The surface that this nanobody covers is formed mainly by two helical stretches of its target and the loops beside them. One stretch offers alanine and leucine side chains, while the other begins with an acidic cluster and continues into smaller residues. The target is a carrier domain-containing protein from an unclassified Mesorhizobium.

Target sequence: MTLLEIEQLVLKTLNALVAEKVEVSMTTRMRDLGLDSLDYNELATAIESRLGWFVDDYKLWQYESVRHVADAVASQELRTAEPPAVRQVLE

Starting nanobody: QWQLVESGGGLVQAGGSLRLSCTASGFTGDLKTMGWYRQTAGNEREWVAFIVGGFLEFYADSVKGRFTISRDNAKNTVYLQMNSLKPEDTAVYYCAAKGWGASYYSWGQGTPVTVSS

Computed backbone of the complex, before any changes:
């Protein structure tokens, strides 16, 4: 995928994940999106589905802006050999 | 209190098809994410497919081109159409869902699928 295609994937996914009607752009800070750990897992899963490699979702928590996430995806900085963690059953 | 109710599992020959359903019974809000996991004995649950925001679909590589997730938003029901089934697809299939503002998935009790060679 090109960088532009990666940017569009990240933006489209984040727009589906945002609980409040906050506008999402490349300059938006990740902490302003109101995402929880499950949202980050879903973001990682979406990236994995399109790119065909595993994402370390704990690293996703560390990036400051949407731009930083997109760049980390494009450079494969987020890539890991380990499958994503399985969620515990919650009630 | 609400719960997820799965149906549609069963025994099928390799190459066959099944359609799983899962309904959020008693839920009165909008679900954000619905999806499917599967589990074989002695293993962790494996993600199969999600539908996020009621429209954005993602699939595990092992099922791409064979499985289709869809959602009836009016009924809070998610479906998994499973085509070209393989013995490797044999598992208990679990429905998962998350409402807006929730920090956890709710899980169904699972529906068994057996694919014989």
């Amino acid at each position: 995928m090109t960088l532009l295609e990666i940017e569009q994937l990240v933006l489209k996914t984040l727009n589906a994940l945002v609980a409040e009607k906050v506008e999402v752009s490349m300059t938006t800070r990740m902490r302003d999106l109101g995402l929880d750990s499950l949202d980050y897992n879903e973001l990682a899963t979406a990236i994995e589905s399109r790119l065909g490699w595993f994402v370390d979702d704990y690293k996703l928590w560390q990036y400051e802006s949407v731009r930083h996430v997109a760049d980390a995806v494009a450079s494969q900085e987020l890539r890991t050999a380990e499958p994503p963690a399985v969620r515990q059953v919650l009630e | 209190q609400w719960q997820l109710v799965e149906s549609g599992g069963g025994l099928v020959q390799a190459g066959g098809s099944l359609r799983l359903s899962c309904t959020a019974s008693g839920f009165t809000g909008d679900l954000k994410t619905m999806g499917w996991y599967r589990q074989t004995a002695g293993n962790e649950r494996e993600w199969v497919a999600f539908i996020v925001g009621g429209f954005l679909e993602f699939y595990a590589d092992s099922v791409k081109g064979r499985f289709t997730i869809s959602r009836d938003n009016a009924k809070n029901t998610v479906y998994l159409q499973m085509n070209s089934l393989k013995p490797e697809d044999t598992a208990v299939y679990y429905c998962a869902a998350k409402g807006w503002g929730a920090s956890y998935y709710s899980w169904g009790q699972g529906t068994p699928v057996t694919v014989s060679s």

All structures and binding outcomes described here are computed predictions, not measurements.

In the starting model, the binder's T33, F50, K98 and Y105 converge on target E42, and its K32 and K98 pair with target D39. CDR2 spans both helices, and binder W100 lies against target L17, V18 and A19. Each step alters the current lead, the best-ranked design up to that point, and is compared with it.

## Step 1: V52I

V52I, in CDR2, is predicted to strengthen binding greatly and gives the new lead. Like valine, isoleucine rests against target A16 and L17, and its extra carbon may fill this hydrophobic patch more completely. Nearby, the backbone of binder E57 gains a hydrogen bond to target R50, and binder F58 reaches target L9.

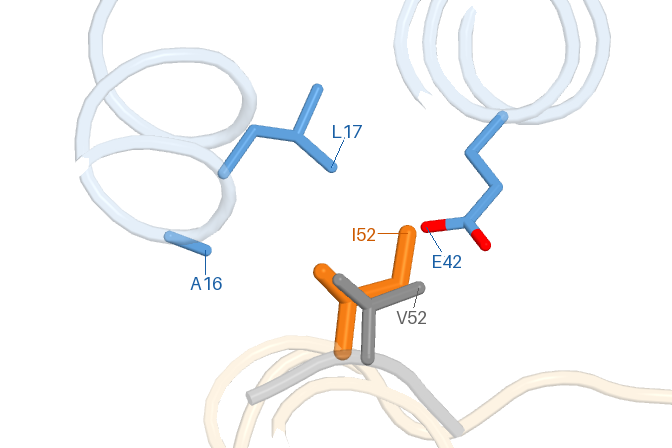
V52I, with the old side chain in gray, the new one in orange and target A16, L17 and E42 in blue. In every panel, a dashed line is a polar contact in that particular model; a bond that most other predictions lack is treated as absent in the text.

## Step 2: T33N and Y59Q

With T33N in CDR1 and Y59Q in CDR2, the design ranks far worse. In the current lead, T33 hydrogen-bonds to target E42 and the Y59 backbone to target S49, but the variant cannot be placed reliably. Since glutamine could retain a backbone bond, T33N is the more natural suspect, although neither change is tested alone.

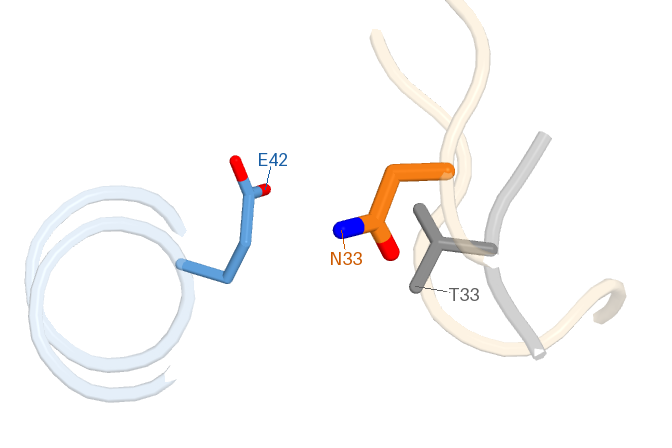
T33N beside target E42.

## Step 3: F50S

The predicted effect of F50S, in CDR2, is strongly negative. The phenyl ring covers target E42 and T45, and without it the model finds no dependable arrangement of the complex. Serine is probably too small and polar to replace that packing.

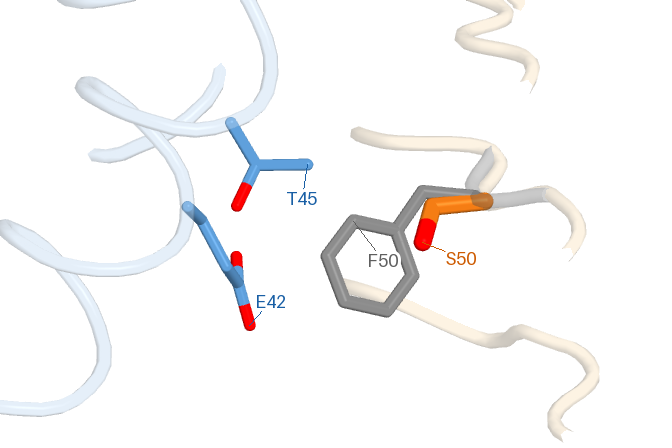
F50S laid onto the earlier design's pose, with target E42 and T45.

## Step 4: F58L

F58L, also in CDR2, leaves the ranking about the same, so the lead keeps phenylalanine. The ring contacts target L9, A46, S49 and R50, whereas leucine settles on T45 and A46. The binder's E57 hydrogen bond and some Y105 packing disappear, but its I52 now meets target E42 and its F55 target K12, which may compensate.

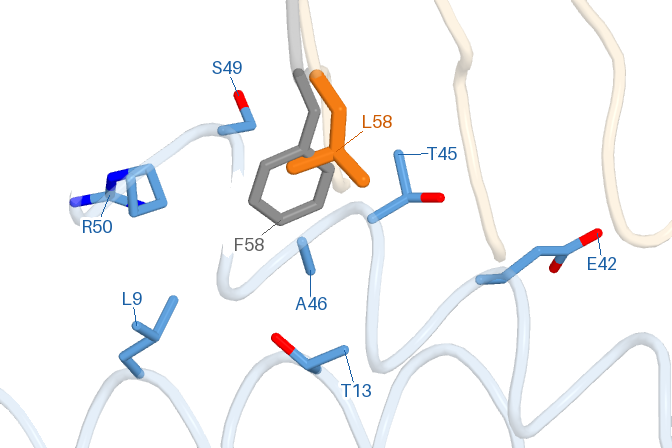
F58L among target L9, T45, A46, S49 and R50.

## Step 5: F58W and A102H

Combining F58W with the CDR3 change A102H is predicted to diminish binding sharply. Tryptophan keeps the partners of phenylalanine, and histidine, like alanine, only grazes target D36. However, binder E57 loses its bond to target R50, and binder Y105 its packing against target E42. A larger ring might disturb the fit, but its effect cannot be separated from that of histidine.

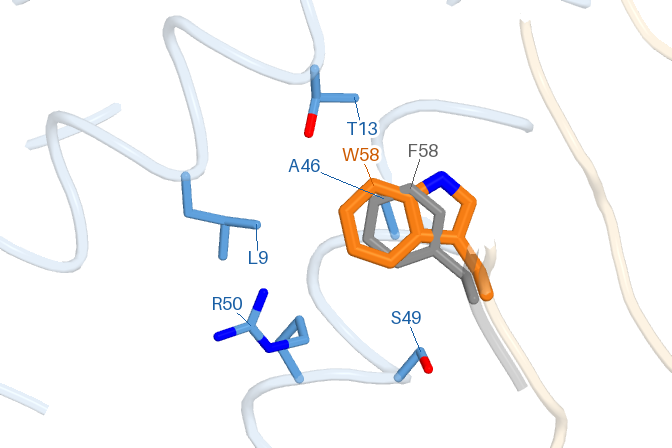
F58W with target L9, A46, S49 and R50.

## Step 6: K98R

K98R, in CDR3, is predicted to boost binding and is carried forward. Lysine lies along target L38 and forms salt bridges with D39 and E42. Arginine keeps these and adds target D36, probably because its broad guanidinium group spans more of the acidic cluster. Binder S103 also comes against D36, while binder Y105 loses its packing against E42 but retains the hydrogen bond.

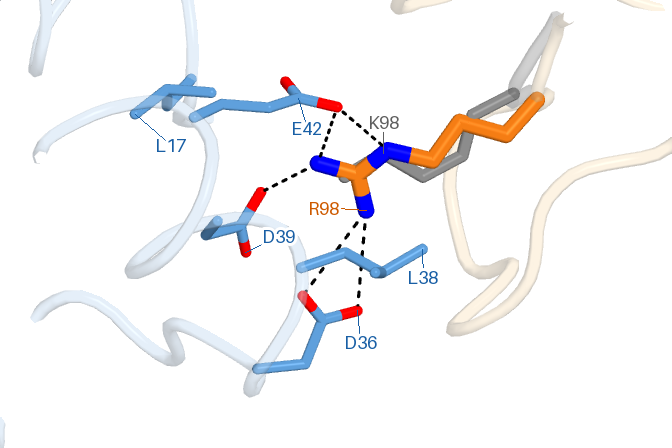
K98R with target D36, L38, D39 and E42.

## Step 7: S103K

S103K, in CDR3, has an essentially neutral predicted effect and is not retained. Serine sits against target D36, while lysine merely brushes D36 and L38. No salt bridge appears, suggesting that a positive charge must be well placed to profit from the acidic cluster.

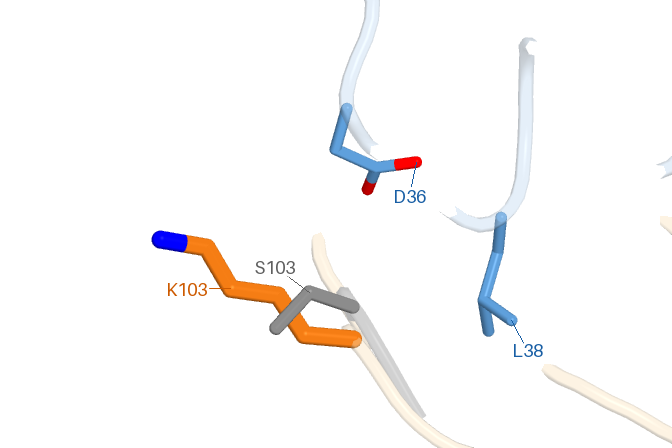
S103K near target D36 and L38.

## Step 8: F50N and S103V

The variant carrying F50N and S103V ranks worse. Asparagine hardly reaches target E42 and T45, which the ring covers, while valine preserves the contact with target D36. New contacts from binder I52 to target E42 and binder Y104 to target L90 do not make up the difference. Lost packing at position 50 would agree with F50S, though valine may contribute.

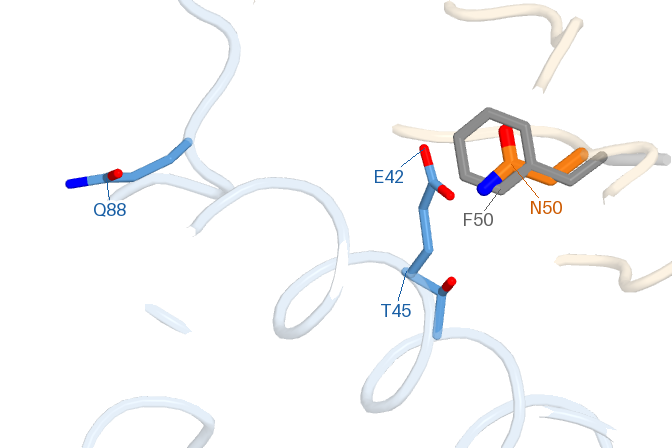
F50N with target E42, T45 and Q88.

## Step 9: Y105E

Y105E, in CDR3, is predicted to weaken binding severely. Tyrosine leans on target L38 and hydrogen-bonds to E42, whereas glutamate holds no stable contact, plausibly because the acidic surface repels it. Binder Y104 takes over those interactions, but binder F50 loses touch with target E42, and binder S103 with target D36.

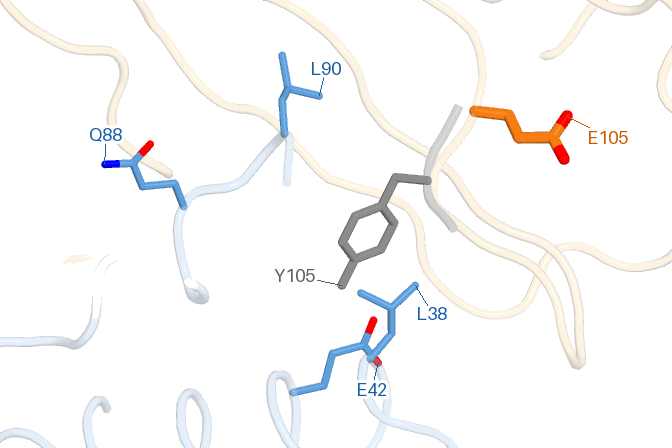
Y105E with target L38, E42, Q88 and L90.

## Step 10: I52Y and L56E

Together, the CDR2 changes I52Y and L56E have a large negative predicted effect. Tyrosine retains target A16 and L17 and reaches E42, bonding to its backbone. Glutamate keeps only K12 of the target patch that leucine covers, K12, T13 and A16. Binder F55 and F58 also lose target A16 and L9, respectively. Crowding at 52, lost hydrophobic packing at 56, or both could be responsible.

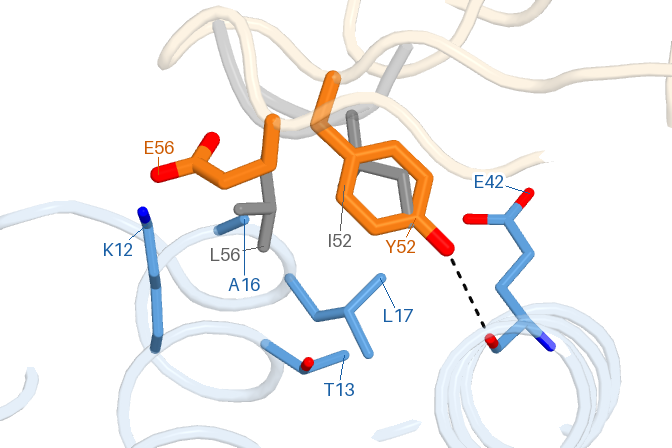
I52Y and L56E with target K12, T13, A16, L17 and E42.

## Step 11: G53Y

G53Y, in CDR2, ranks worse than the current lead. Glycine makes only glancing contact with target A16. Tyrosine extends to target A19, but binder F55 comes away from A16, so the bulky ring may unsettle the loop.

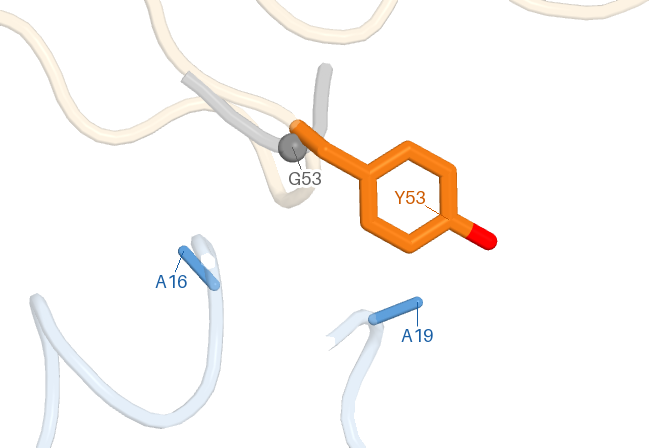
G53Y beside target A16 and A19.

## Step 12: I52L and F55D

The predicted effect of I52L with F55D, both in CDR2, is positive, and this variant becomes the current lead. Residue 52 shifts from target A16 and L17 to E42, while aspartate gives up the phenylalanine's contact with A16 and finds no lasting partner. These contacts do not explain the gain, and neither change can take the credit from this step alone.

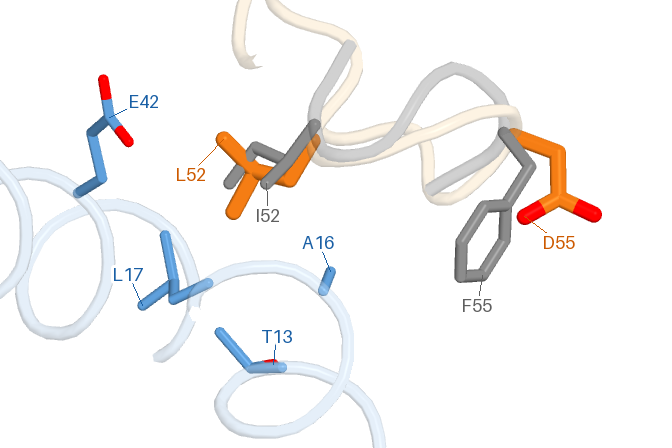
I52L and F55D with target T13, A16, L17 and E42.

## Step 13: Y104N

Y104N, in CDR3, makes no appreciable difference to predicted binding and is not adopted. Tyrosine only skims target L38, and asparagine is similarly loose against L38 and L90, as befits a peripheral position. Binder S103 loses its contact with target D36 at no evident cost.

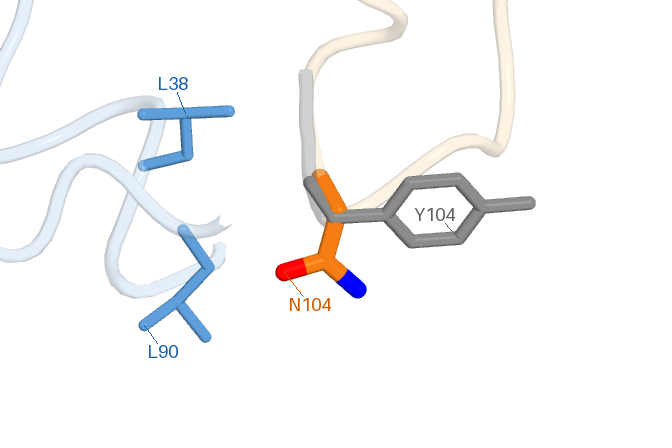
Y104N near target L38 and L90.

## Step 14: L52I and Y105Q

L52I paired with Y105Q is predicted to diminish binding. Isoleucine returns from target E42 to A16 and L17. Glutamine replaces the tyrosine's packing and hydrogen bond with faint contacts to target L38, E42, Q88 and E91. A cost for losing tyrosine would fit step 9, but the reversal at 52 may also matter.

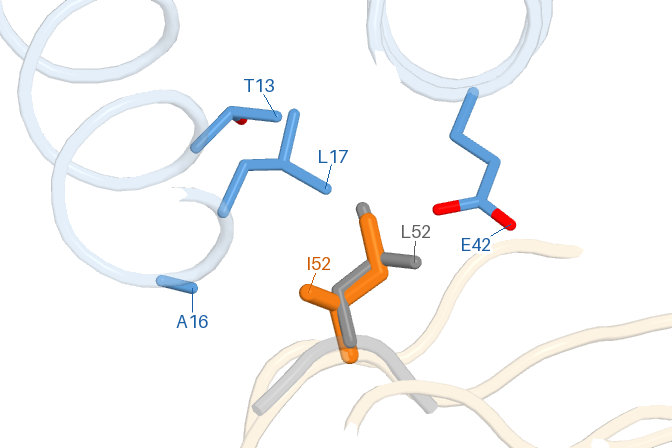
L52I with target T13, A16, L17 and E42.

## Step 15: F50L and L52N

A design with F50L and L52N ranks far worse. Leucine at 50 keeps target T45 but loses E42, and residue 52 leaves E42 for target A16. Binder W47, in the framework, also loses target S49, and binder F58 loses target L9. Thinner packing around E42 is a plausible cause, to which both changes could contribute.

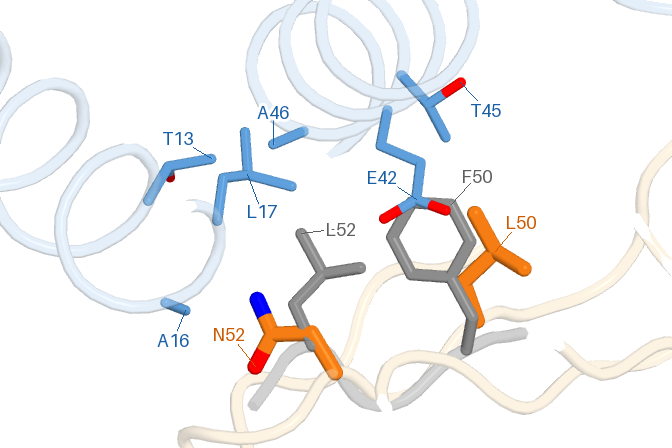
F50L and L52N with target A16, L17, E42 and T45.

## Step 16: G53I

G53I ranks about level with the current lead, which keeps glycine. Isoleucine makes fuller contact with target A16, and binder L52 moves from target E42 to A16 and L17. Position 53 thus seems able to hold an aliphatic side chain, though it accommodates the larger tyrosine less well.

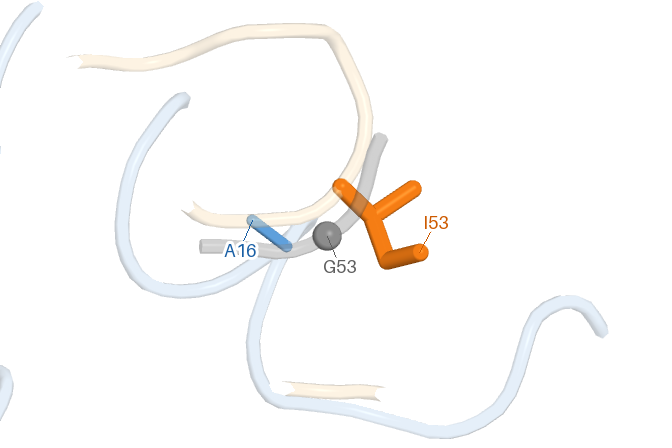
G53I beside target A16.

## Step 17: F58W and Y105V

F58W with Y105V is predicted to weaken binding greatly. Tryptophan holds target A46 and S49 but loses L9 and R50. Valine touches target L38 and V89, yet has no hydroxyl to offer E42. Binder L52 also leaves E42, and the binder's E57 hydrogen bond is lost. Either change could be harmful, as both give up contacts.

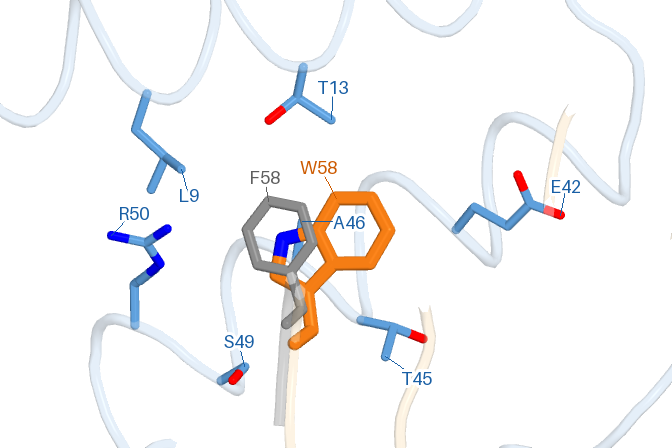
F58W among target L9, A46, S49 and R50.

## Step 18: Y104F

Predicted binding is essentially unchanged by Y104F, and the lead stands. Without its hydroxyl, the ring exchanges a marginal contact with target L38 for packing against L90, and binder W107, in the framework, reaches target E91. These contacts with the target's tail appear to add little.

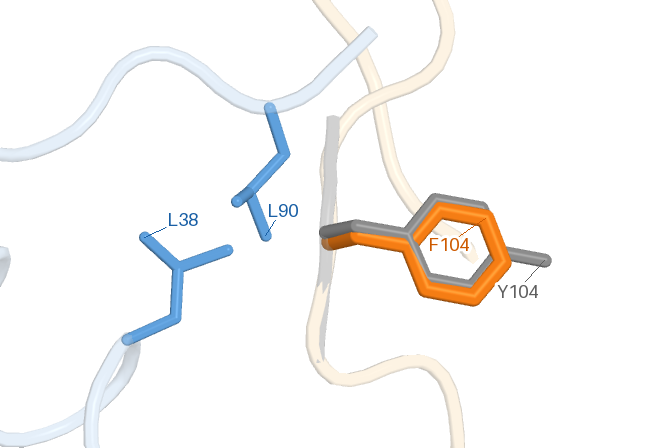
Y104F with target L38 and L90.

## Step 19: F50M and A102D

F50M and A102D together rank about the same as the current lead and are not kept. Methionine covers target E42 and T45, as phenylalanine does, and adds A46, so a long, flexible hydrophobic chain may substitute for the ring. Residue 102 remains at the fringe of target D36. Binder L52 and S103 lose their contacts with target E42 and D36, respectively.

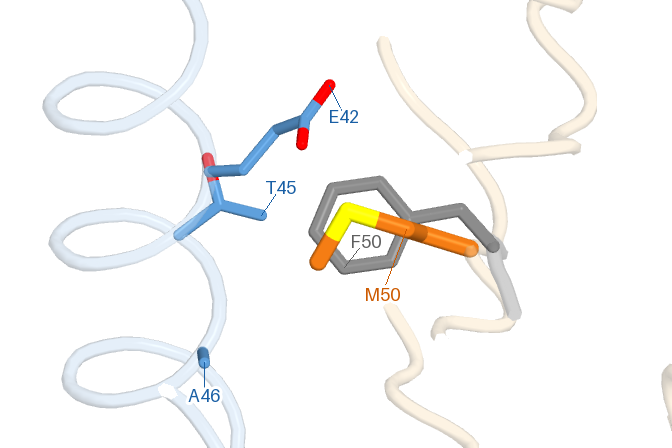
F50M with target E42, T45 and A46.

## The resulting design and what the predictions favor

The best design overall is that of step 12, which differs from the start by V52L, F55D and K98R and ranks far better.

Final sequence: QWQLVESGGGLVQAGGSLRLSCTASGFTGDLKTMGWYRQTAGNEREWVAFILGGDLEFYADSVKGRFTISRDNAKNTVYLQMNSLKPEDTAVYYCAARGWGASYYSWGQGTPVTVSS

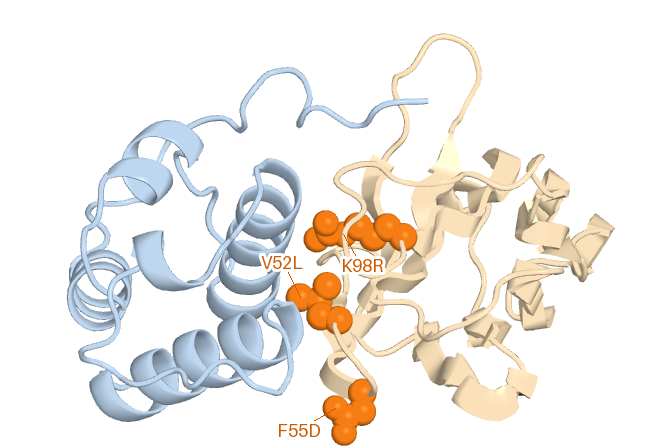
The final complex, with the target in pale blue, the binder in pale orange and side chains that differ from the start as orange spheres.

The predictions favor a binder that meets the target's acidic cluster with well-placed charge and surrounds target E42 with packing and hydrogen bonds. On the binder, this means arginine at 98, tyrosine at 105 and a large hydrophobic residue at 50, either phenylalanine or perhaps methionine. T33 is worth retaining on less direct evidence, while K32, W47 and W100 make contacts whose importance is untested.

Across the helices, the models prefer moderately sized hydrophobic groups in CDR2: isoleucine at 52, or leucine there together with D55, phenylalanine or leucine at 58, and probably leucine at 56. Binder positions 103 and 104 appear tolerant, and 55 need not touch the target.

The predictions disfavor small polar residues at binder position 50, glutamate at 105 and tyrosine at 53. Tryptophan at 58, tyrosine or asparagine at 52, glutamate at 56 and glutamine or valine at 105 also warrant caution, although each is seen only alongside another change.